The target is a DUF3828 domain-containing protein from Gemmatimonadaceae. The site is a mostly helical surface, with hydrophobic side chains sitting among polar and charged ones.

Target sequence: MLLAACAKAEDSTPADVAMQFYVTLEISGVRDLPEPRALMAIEPYLVPALATQLSAAYARRDSATKTAPTEKPPLADGNPFSSLFEGHSTYSAKSTTMRGDTALVLVAFTNTDQKPAVMWSDTLVLVKPQTTWRIADIRYGSTWEFGYQGALSQLLKTP

Starting minibinder, 63 residues: SEEEKLKKLIELFKKYTEIYKNRPEKRKRPLYVALDEAEEIYKKKPSERAKKLIEKIKEELKK

The predicted pose of the binder on its target:
């Protein structure tokens, strides 16, 4: 019943969590740094520190936009949840590699708004601090000049 | 527009329910998120399509 379903939620694999995260982003219409409502929807998939970074980054951009509305706001490049600024059309988990208590999920993405379609892979870093896997970071895998480099956690430190 | 948002949400609902058709216990959280989105669309611009989507999501949640 409901109790059994709650216990079964602890059996989600790192790949399951990664895929549910991207599905939830898509359902929430996230195309950019998530506003508070969207952040609430994805928060269960994130380690608290990453959720806090996202919240703080949104607050900084919101404040900067109000203070200097004619200037380019911080993190205005687009969707930060995969390498391509314009976002992705599809996503799929390709592999999971265990490194001690950490799971590295390789996620393959496409963007089909361009011809030919753009394809890339990023690595999601997941940890299990208590009973469920949670995303601790996204390591961008692309080398494009029109994509993010490094990791989401580092991107979010940029004021 | 609310109409574009609704069209996309309908497509995502169909895609998501097909992907998780055999694992209903794993799909509840995204379906609750979809329900919240559909209800917000309906509040801003009531329509029969939005009402139908809300009903379909609720039915799926019962499975």
């Amino acid at each position: 019943m409901l109790l059994a379903a709650c216990a079964k939620a602890e059996d989600s694999t790192p790949a399951d969590v990664a895929m549910q995260f991207y599905v939830t982003l898509e359902i929430s219409g996230v195309r950019d740094l998530p506003e508070p409502r969207a952040l609430m929807a994805i928060e269960p998939y994130l380690v608290p520190a990453l959720a806090t970074q996202l919240s703080a980054a949104y607050a900084r951009r919101d404040s900067a936009t109000k203070t200097a509305p004619t200037e380019k706001p911080p993190l205005a490049d687009g969707n930060p949840f995969s390498s391509l600024f314009e976002g992705h059309s599809t996503y799929s988990a390709k592999s999971t590699t265990m490194r001690g208590d950490t799971a590295l999920v390789l996620v393959a993405f496409t963007n089909t708004d361009q011809k030919p379609a753009v394809m890339w892979s990023d690595t999601l870093v997941l940890v299990k601090p208590q009973t469920t896997w949670r995303i601790a970071d996204i390591r961008y895998g692309s080398t494009w000049e029109f994509g993010y480099q490094g990791a989401l956690s580092q991107l979010l430190k940029t004021p | 527009s609310e109409e574009e948002k609704l069209k996309k949400l309908i497509e995502l609902f169909k895609k998501y329910t097909e992907i998780y058709k055999n694992r209903p216990e794993k799909r509840k959280r995204p379906l609750y998120v979809a329900l919240d989105e559909a209800e917000e669309i309906y509040k801003k611009k009531p329509s029969e399509r939005a009402k139908k989507l809300i009903e379909k999501i609720k039915e799926e949640l019962k499975k």

All structures and effects here come from comparing computed models, and none is measured. At the start, binder L12 and Y16 in helix 1 and V33 in helix 2 cover the patch around target V23, T24 and I27. Binder R23, in a loop, forms a salt bridge with target D16, and binder E37 forms one with target R37. Each mutant is built on, and compared with, the best design so far, which I'll call the template.

Try D to S at position 36, in helix 2, and predicted binding holds steady. Both residues make a backbone hydrogen bond to target R37. Serine adds another hydrogen bond to that arginine, to no evident benefit, so the template keeps D36.

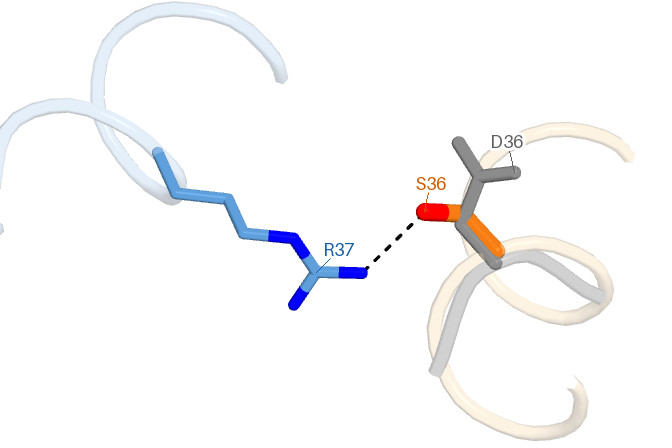
D to S at position 36 beside target R37, with the old side chain gray, the new one orange and target residues blue. These views use one predicted model apiece and draw its polar contacts as dashes; some don't hold up in repeat predictions, and the text doesn't count them.

With Y to H at position 20, in helix 1, affinity probably sinks below the template's. The tyrosine only grazes target M19, yet with histidine the binder cannot be placed reliably. So light a contact doesn't explain the loss.

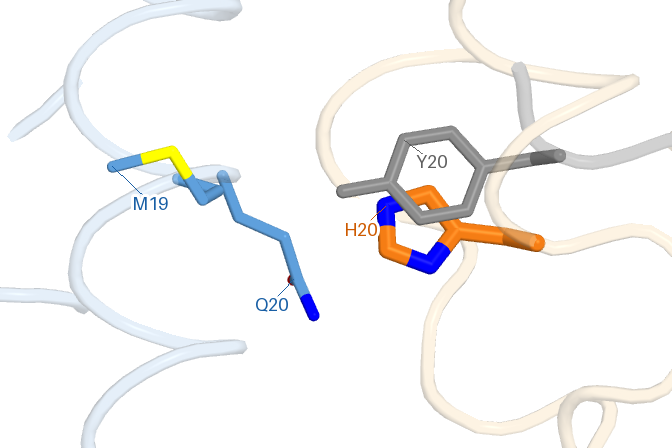
Y to H at position 20, with target M19 and Q20.

Put simply, R to K at position 29 is predicted to make the binder stick less tightly. This helix 2 arginine rests against target P44 and Y45, while the lysine mutant has no dependable pose. The charge is unchanged, so arginine's reach or flat guanidinium group may be what counts.

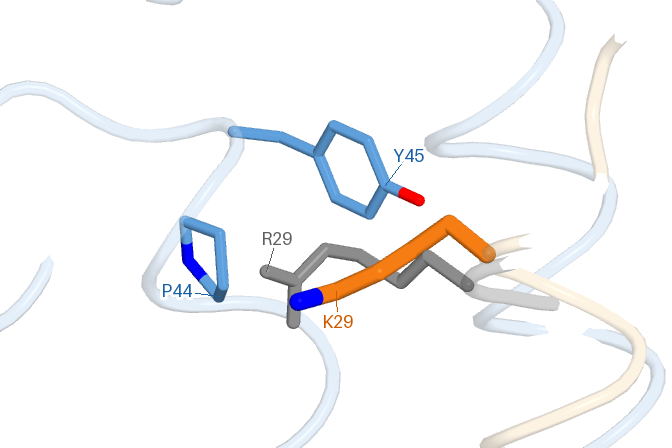
R to K at position 29, with target P44 and Y45.

Combine Y to I at position 16 with R to E at position 29, and modelled binding drops. Binder Y16 lies against target V23, and R29 against target P44 and Y45, but the mutant's placement is uncertain. The lost ring, the reversed charge or both could be responsible.

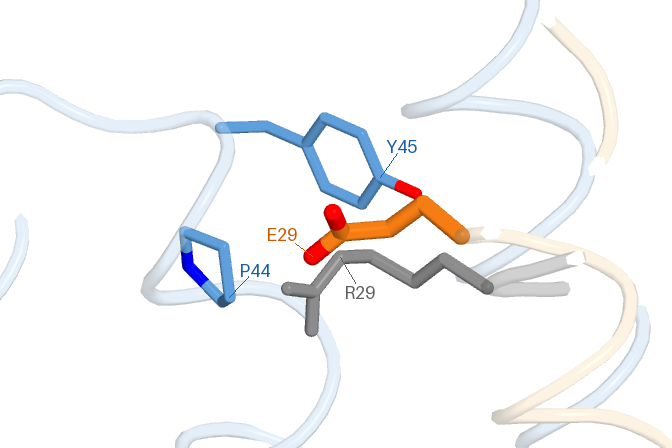
R to E at position 29, with target P44 and Y45.

For Y to F at position 20, affinity probably stays level, and the template is unchanged. That hints that the hydroxyl of the tyrosine near target M19 is dispensable, though this mutant's pose is too uncertain to show what phenylalanine touches.

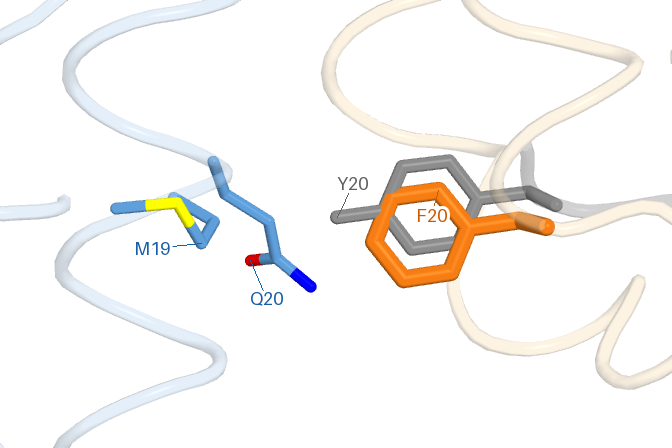
Y to F at position 20, with target M19 and Q20.

E to Y at position 37 plus E to D at position 40 is expected to make the binder stick more tightly. Both are in helix 2. Position 37 trades its salt bridge with target R37 for packing against target S28 and R37. Position 40, which hardly met that arginine, now packs against it and forms a salt bridge. An aromatic ring and a carboxylate plausibly suit an arginine well, but neither mutation can be credited alone. The pair goes into the template.

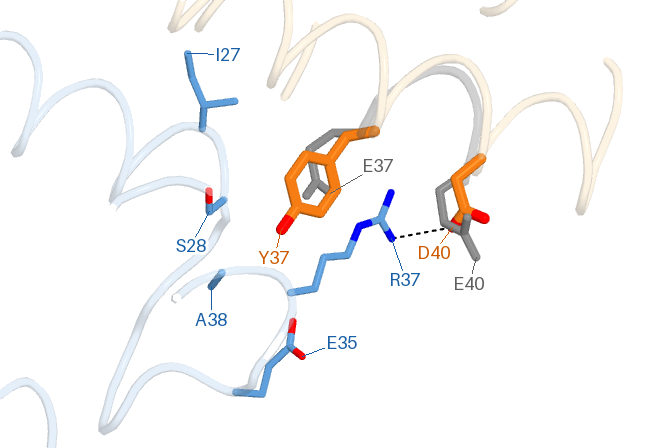
E to Y at position 37 and E to D at position 40, with target S28, R37 and A38.

Try L to Y at position 12, and computed binding falls sharply. Leucine nestles against target E26 and I27, whereas tyrosine leaves no trustworthy pose. The space likely suits a compact aliphatic group better than a long ring with a polar tip.

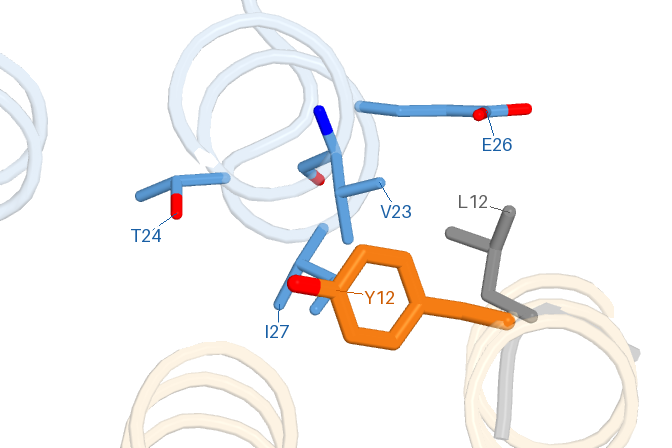
L to Y at position 12, overlaid on the template's pose, with target E26 and I27.

With K to I at position 26, affinity probably rises far above the template's. In the template, this helix 2 lysine packs against target D16 and forms a salt bridge with it. Isoleucine keeps the packing and makes a backbone hydrogen bond to target Q20. Elsewhere, binder K15 loses a salt bridge to target E26, and binder D40 stops packing against target R37. The branched side chain may seat the helix well enough to outweigh those losses. I26 is carried forward.

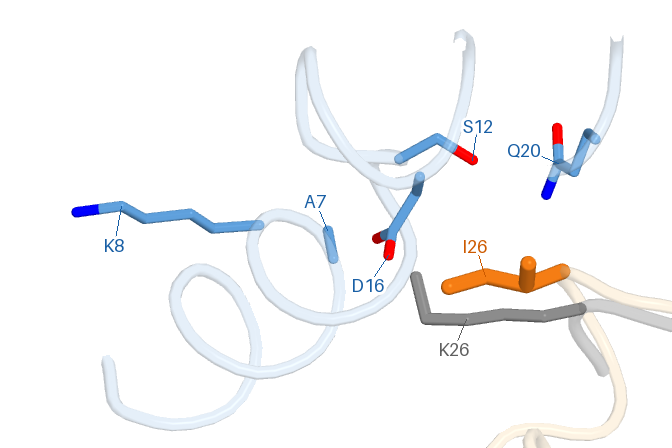
K to I at position 26, with target S12, D16 and Q20.

R to Q at position 23 loosens the binder's predicted grip. The loop arginine pairs with target D16, while the shorter, neutral glutamine finds no lasting contact. This particular salt bridge seems worth having.

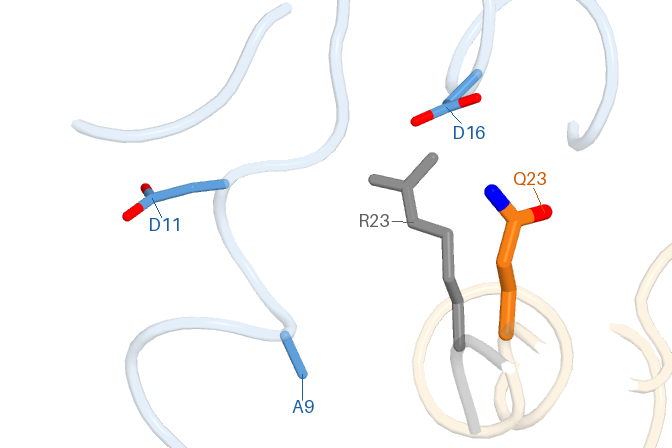
R to Q at position 23, with target A9, D11 and D16.

Change Y to L at position 20, and binding drops in the model. Tyrosine brushes target D16 and M19, but leucine holds on to neither. The binder shifts, its I26 losing the backbone hydrogen bond to target Q20 and its D40 regaining packing on target R37. Since phenylalanine is tolerated and histidine isn't, a six-membered aromatic ring here may help position the binder.

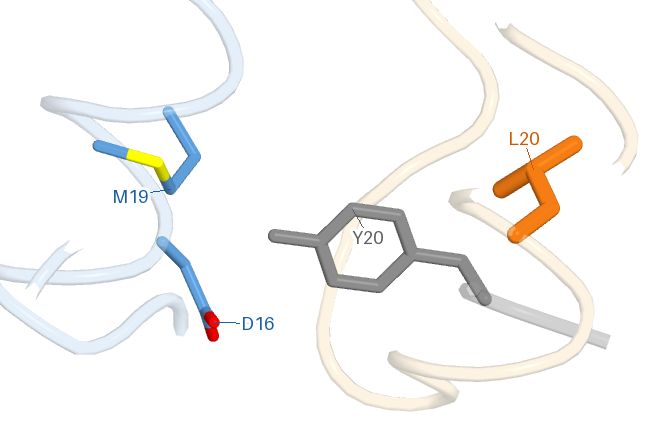
Y to L at position 20, with target D16 and M19.

For P to H at position 30, affinity probably climbs well above the template's. Proline, in helix 2, contacts only target Q20, while histidine also reaches target V23 and I27. Binder Y16 gains packing against target E26 and I27 and a hydrogen bond to E26. In exchange, binder I26 loses its backbone hydrogen bond to target Q20, and binder A34 comes off target I27. The ring likely covers the hydrophobic patch more fully, and removing proline may also let the helix adjust. H30 joins the template.

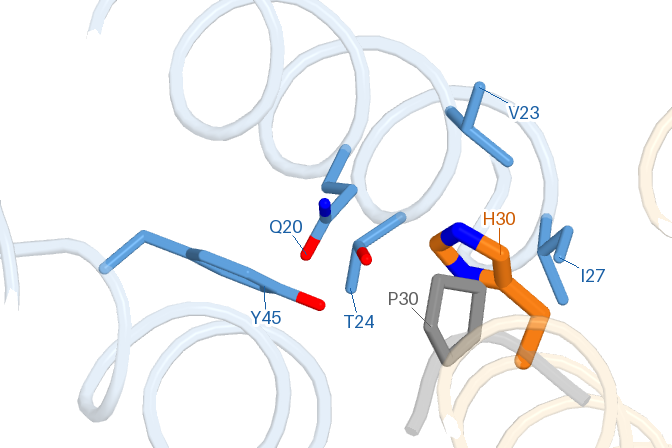
P to H at position 30, with target Q20, V23 and I27.

On this template, R to K at position 29 is predicted to make the binder stick much less tightly. The arginine now only skims target Q20 and Y45, yet lysine again leaves the docking uncertain. Those faint contacts don't account for so large an effect.

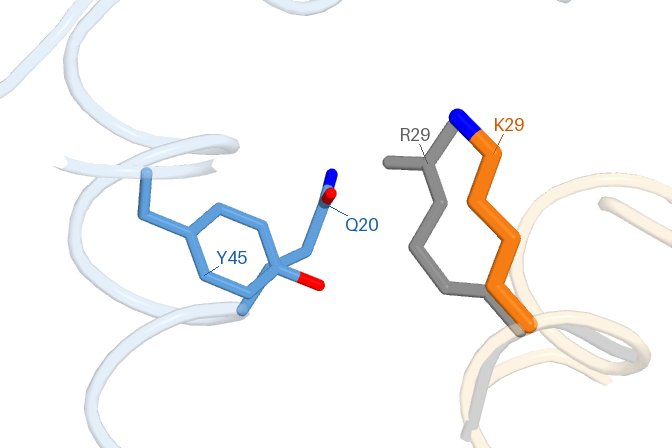
R to K at position 29, overlaid on the template's pose, with target Q20 and Y45.

Try L to R at position 12, and modelled binding plunges. Leucine's packing against target E26 and I27 gives way to an unsettled pose. You might expect arginine to pair with the glutamate, but together with the tyrosine result, this suggests that a snug nonpolar fit matters more.

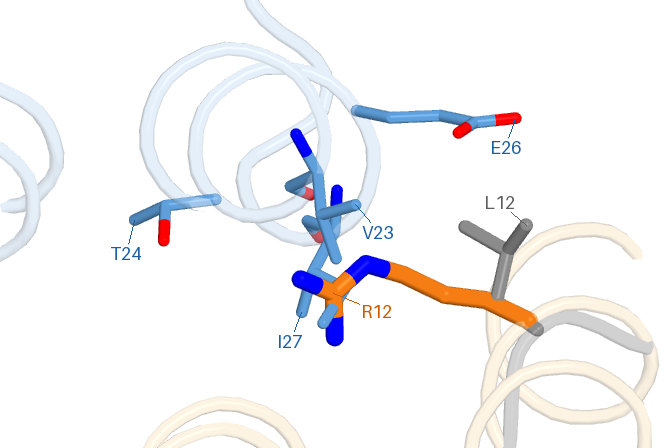
L to R at position 12, overlaid on the template's pose, with target E26 and I27.

With V to F at position 33, affinity probably sinks far below the template's. Valine fits among target T24, I27 and A41, and the mutant has no convincing placement. Presumably the ring is too big for that gap.

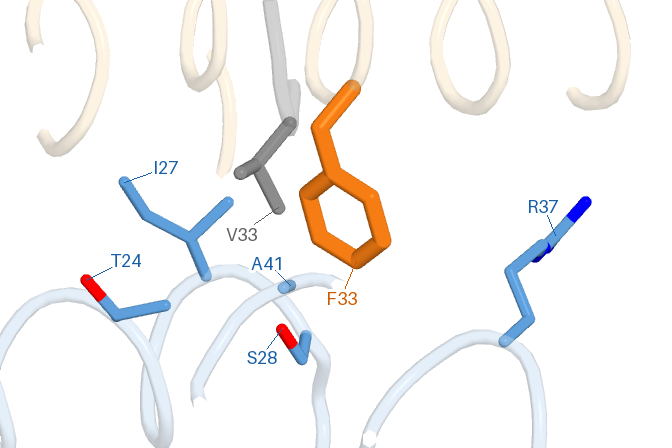
V to F at position 33, with target T24, I27 and A41.

I to T at position 26 together with R to K at position 29 is expected to weaken the grip greatly. Binder I26 leans on target Q20 and R29 lightly touches target Q20 and Y45, but the mutant cannot be docked with confidence. The lysine alone does heavy damage, so this says little about threonine.

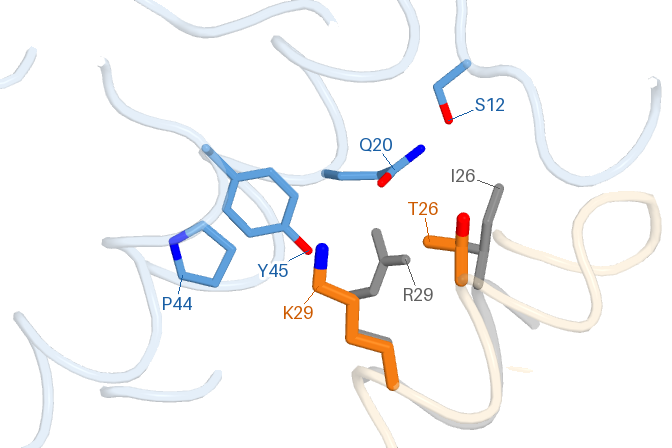
I to T at position 26 and R to K at position 29, overlaid on the template's pose, with target Q20, P44 and Y45.

Combine H to Q at position 30 with Y to L at position 37, and predicted binding drops steeply. Glutamine keeps the contact with target I27 but loses Q20 and V23. Tyrosine packs against target S28 and R37 and hydrogen bonds to the backbone of target A38, whereas leucine scarcely reaches target I27, S28 and R37. Both rings may matter, but their shares can't be separated.

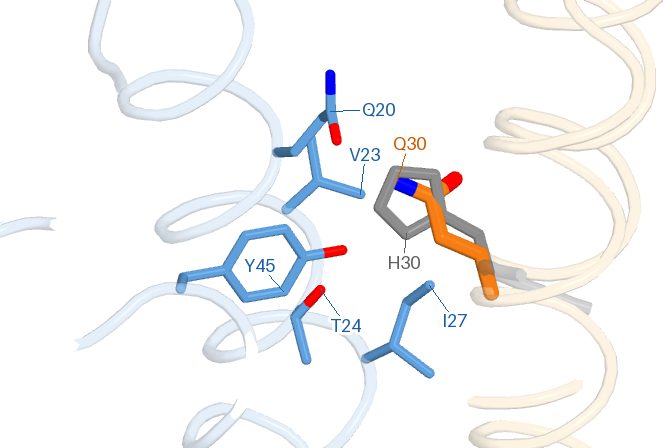
H to Q at position 30, with target Q20, V23 and I27.

For E to D at position 25, affinity probably stays level with the template's. The glutamate, in helix 2, has no stable partner on the target. Aspartate picks up packing against target K8 without a clear gain, so E25 stays.

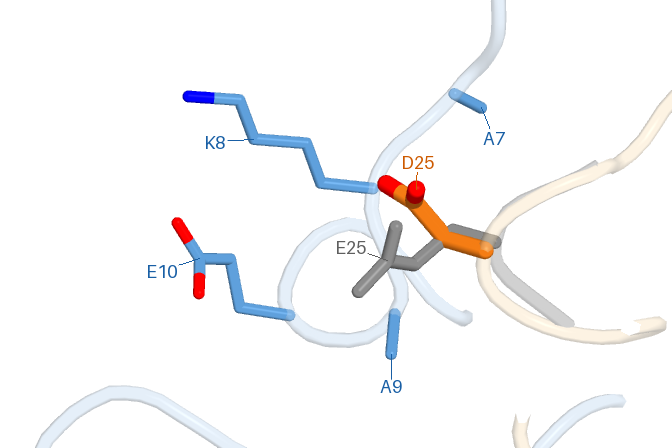
E to D at position 25, with target A7, K8, A9 and E10.

The best design overall carries K to I at position 26, P to H at position 30, E to Y at position 37 and E to D at position 40. Its interface is modelled with confidence, and its predicted binding is far better than the starting design's.

Final sequence: SEEEKLKKLIELFKKYTEIYKNRPEIRKRHLYVALDYAEDIYKKKPSERAKKLIEKIKEELKK

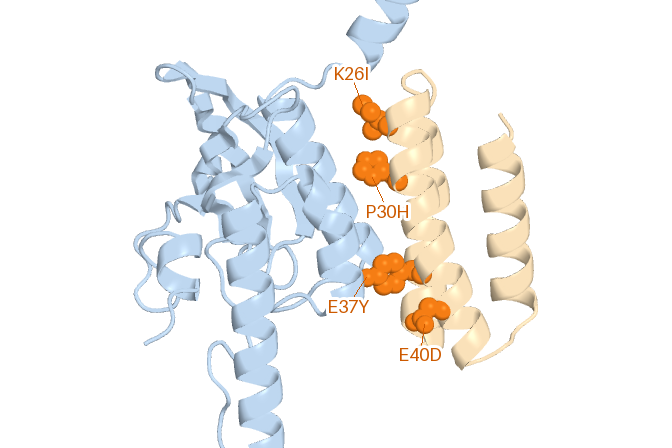
The final complex, with the target pale blue, the binder pale orange and side chains that differ from the start as orange spheres.

So what does this target want? The predictions favor close coverage of target V23, T24 and I27, using compact aliphatic residues at binder L12 and V33 and rings at H30 and Y16. That tyrosine also hydrogen bonds to target E26 and Y91. Around target R37, they favor binder Y37 and D40 as a pair, alongside D36, where serine is tolerated in the starting design. Near target D16 and Q20, they favor binder R23 for its salt bridge and isoleucine over lysine at position 26.

They also favor keeping binder R29 and a tyrosine, or possibly phenylalanine, at position 20, however light those contacts look. They argue against a bulky or charged residue at 12, a large ring at 33, glutamine at 23, lysine at 29, and removing the rings at 30 and 37 together.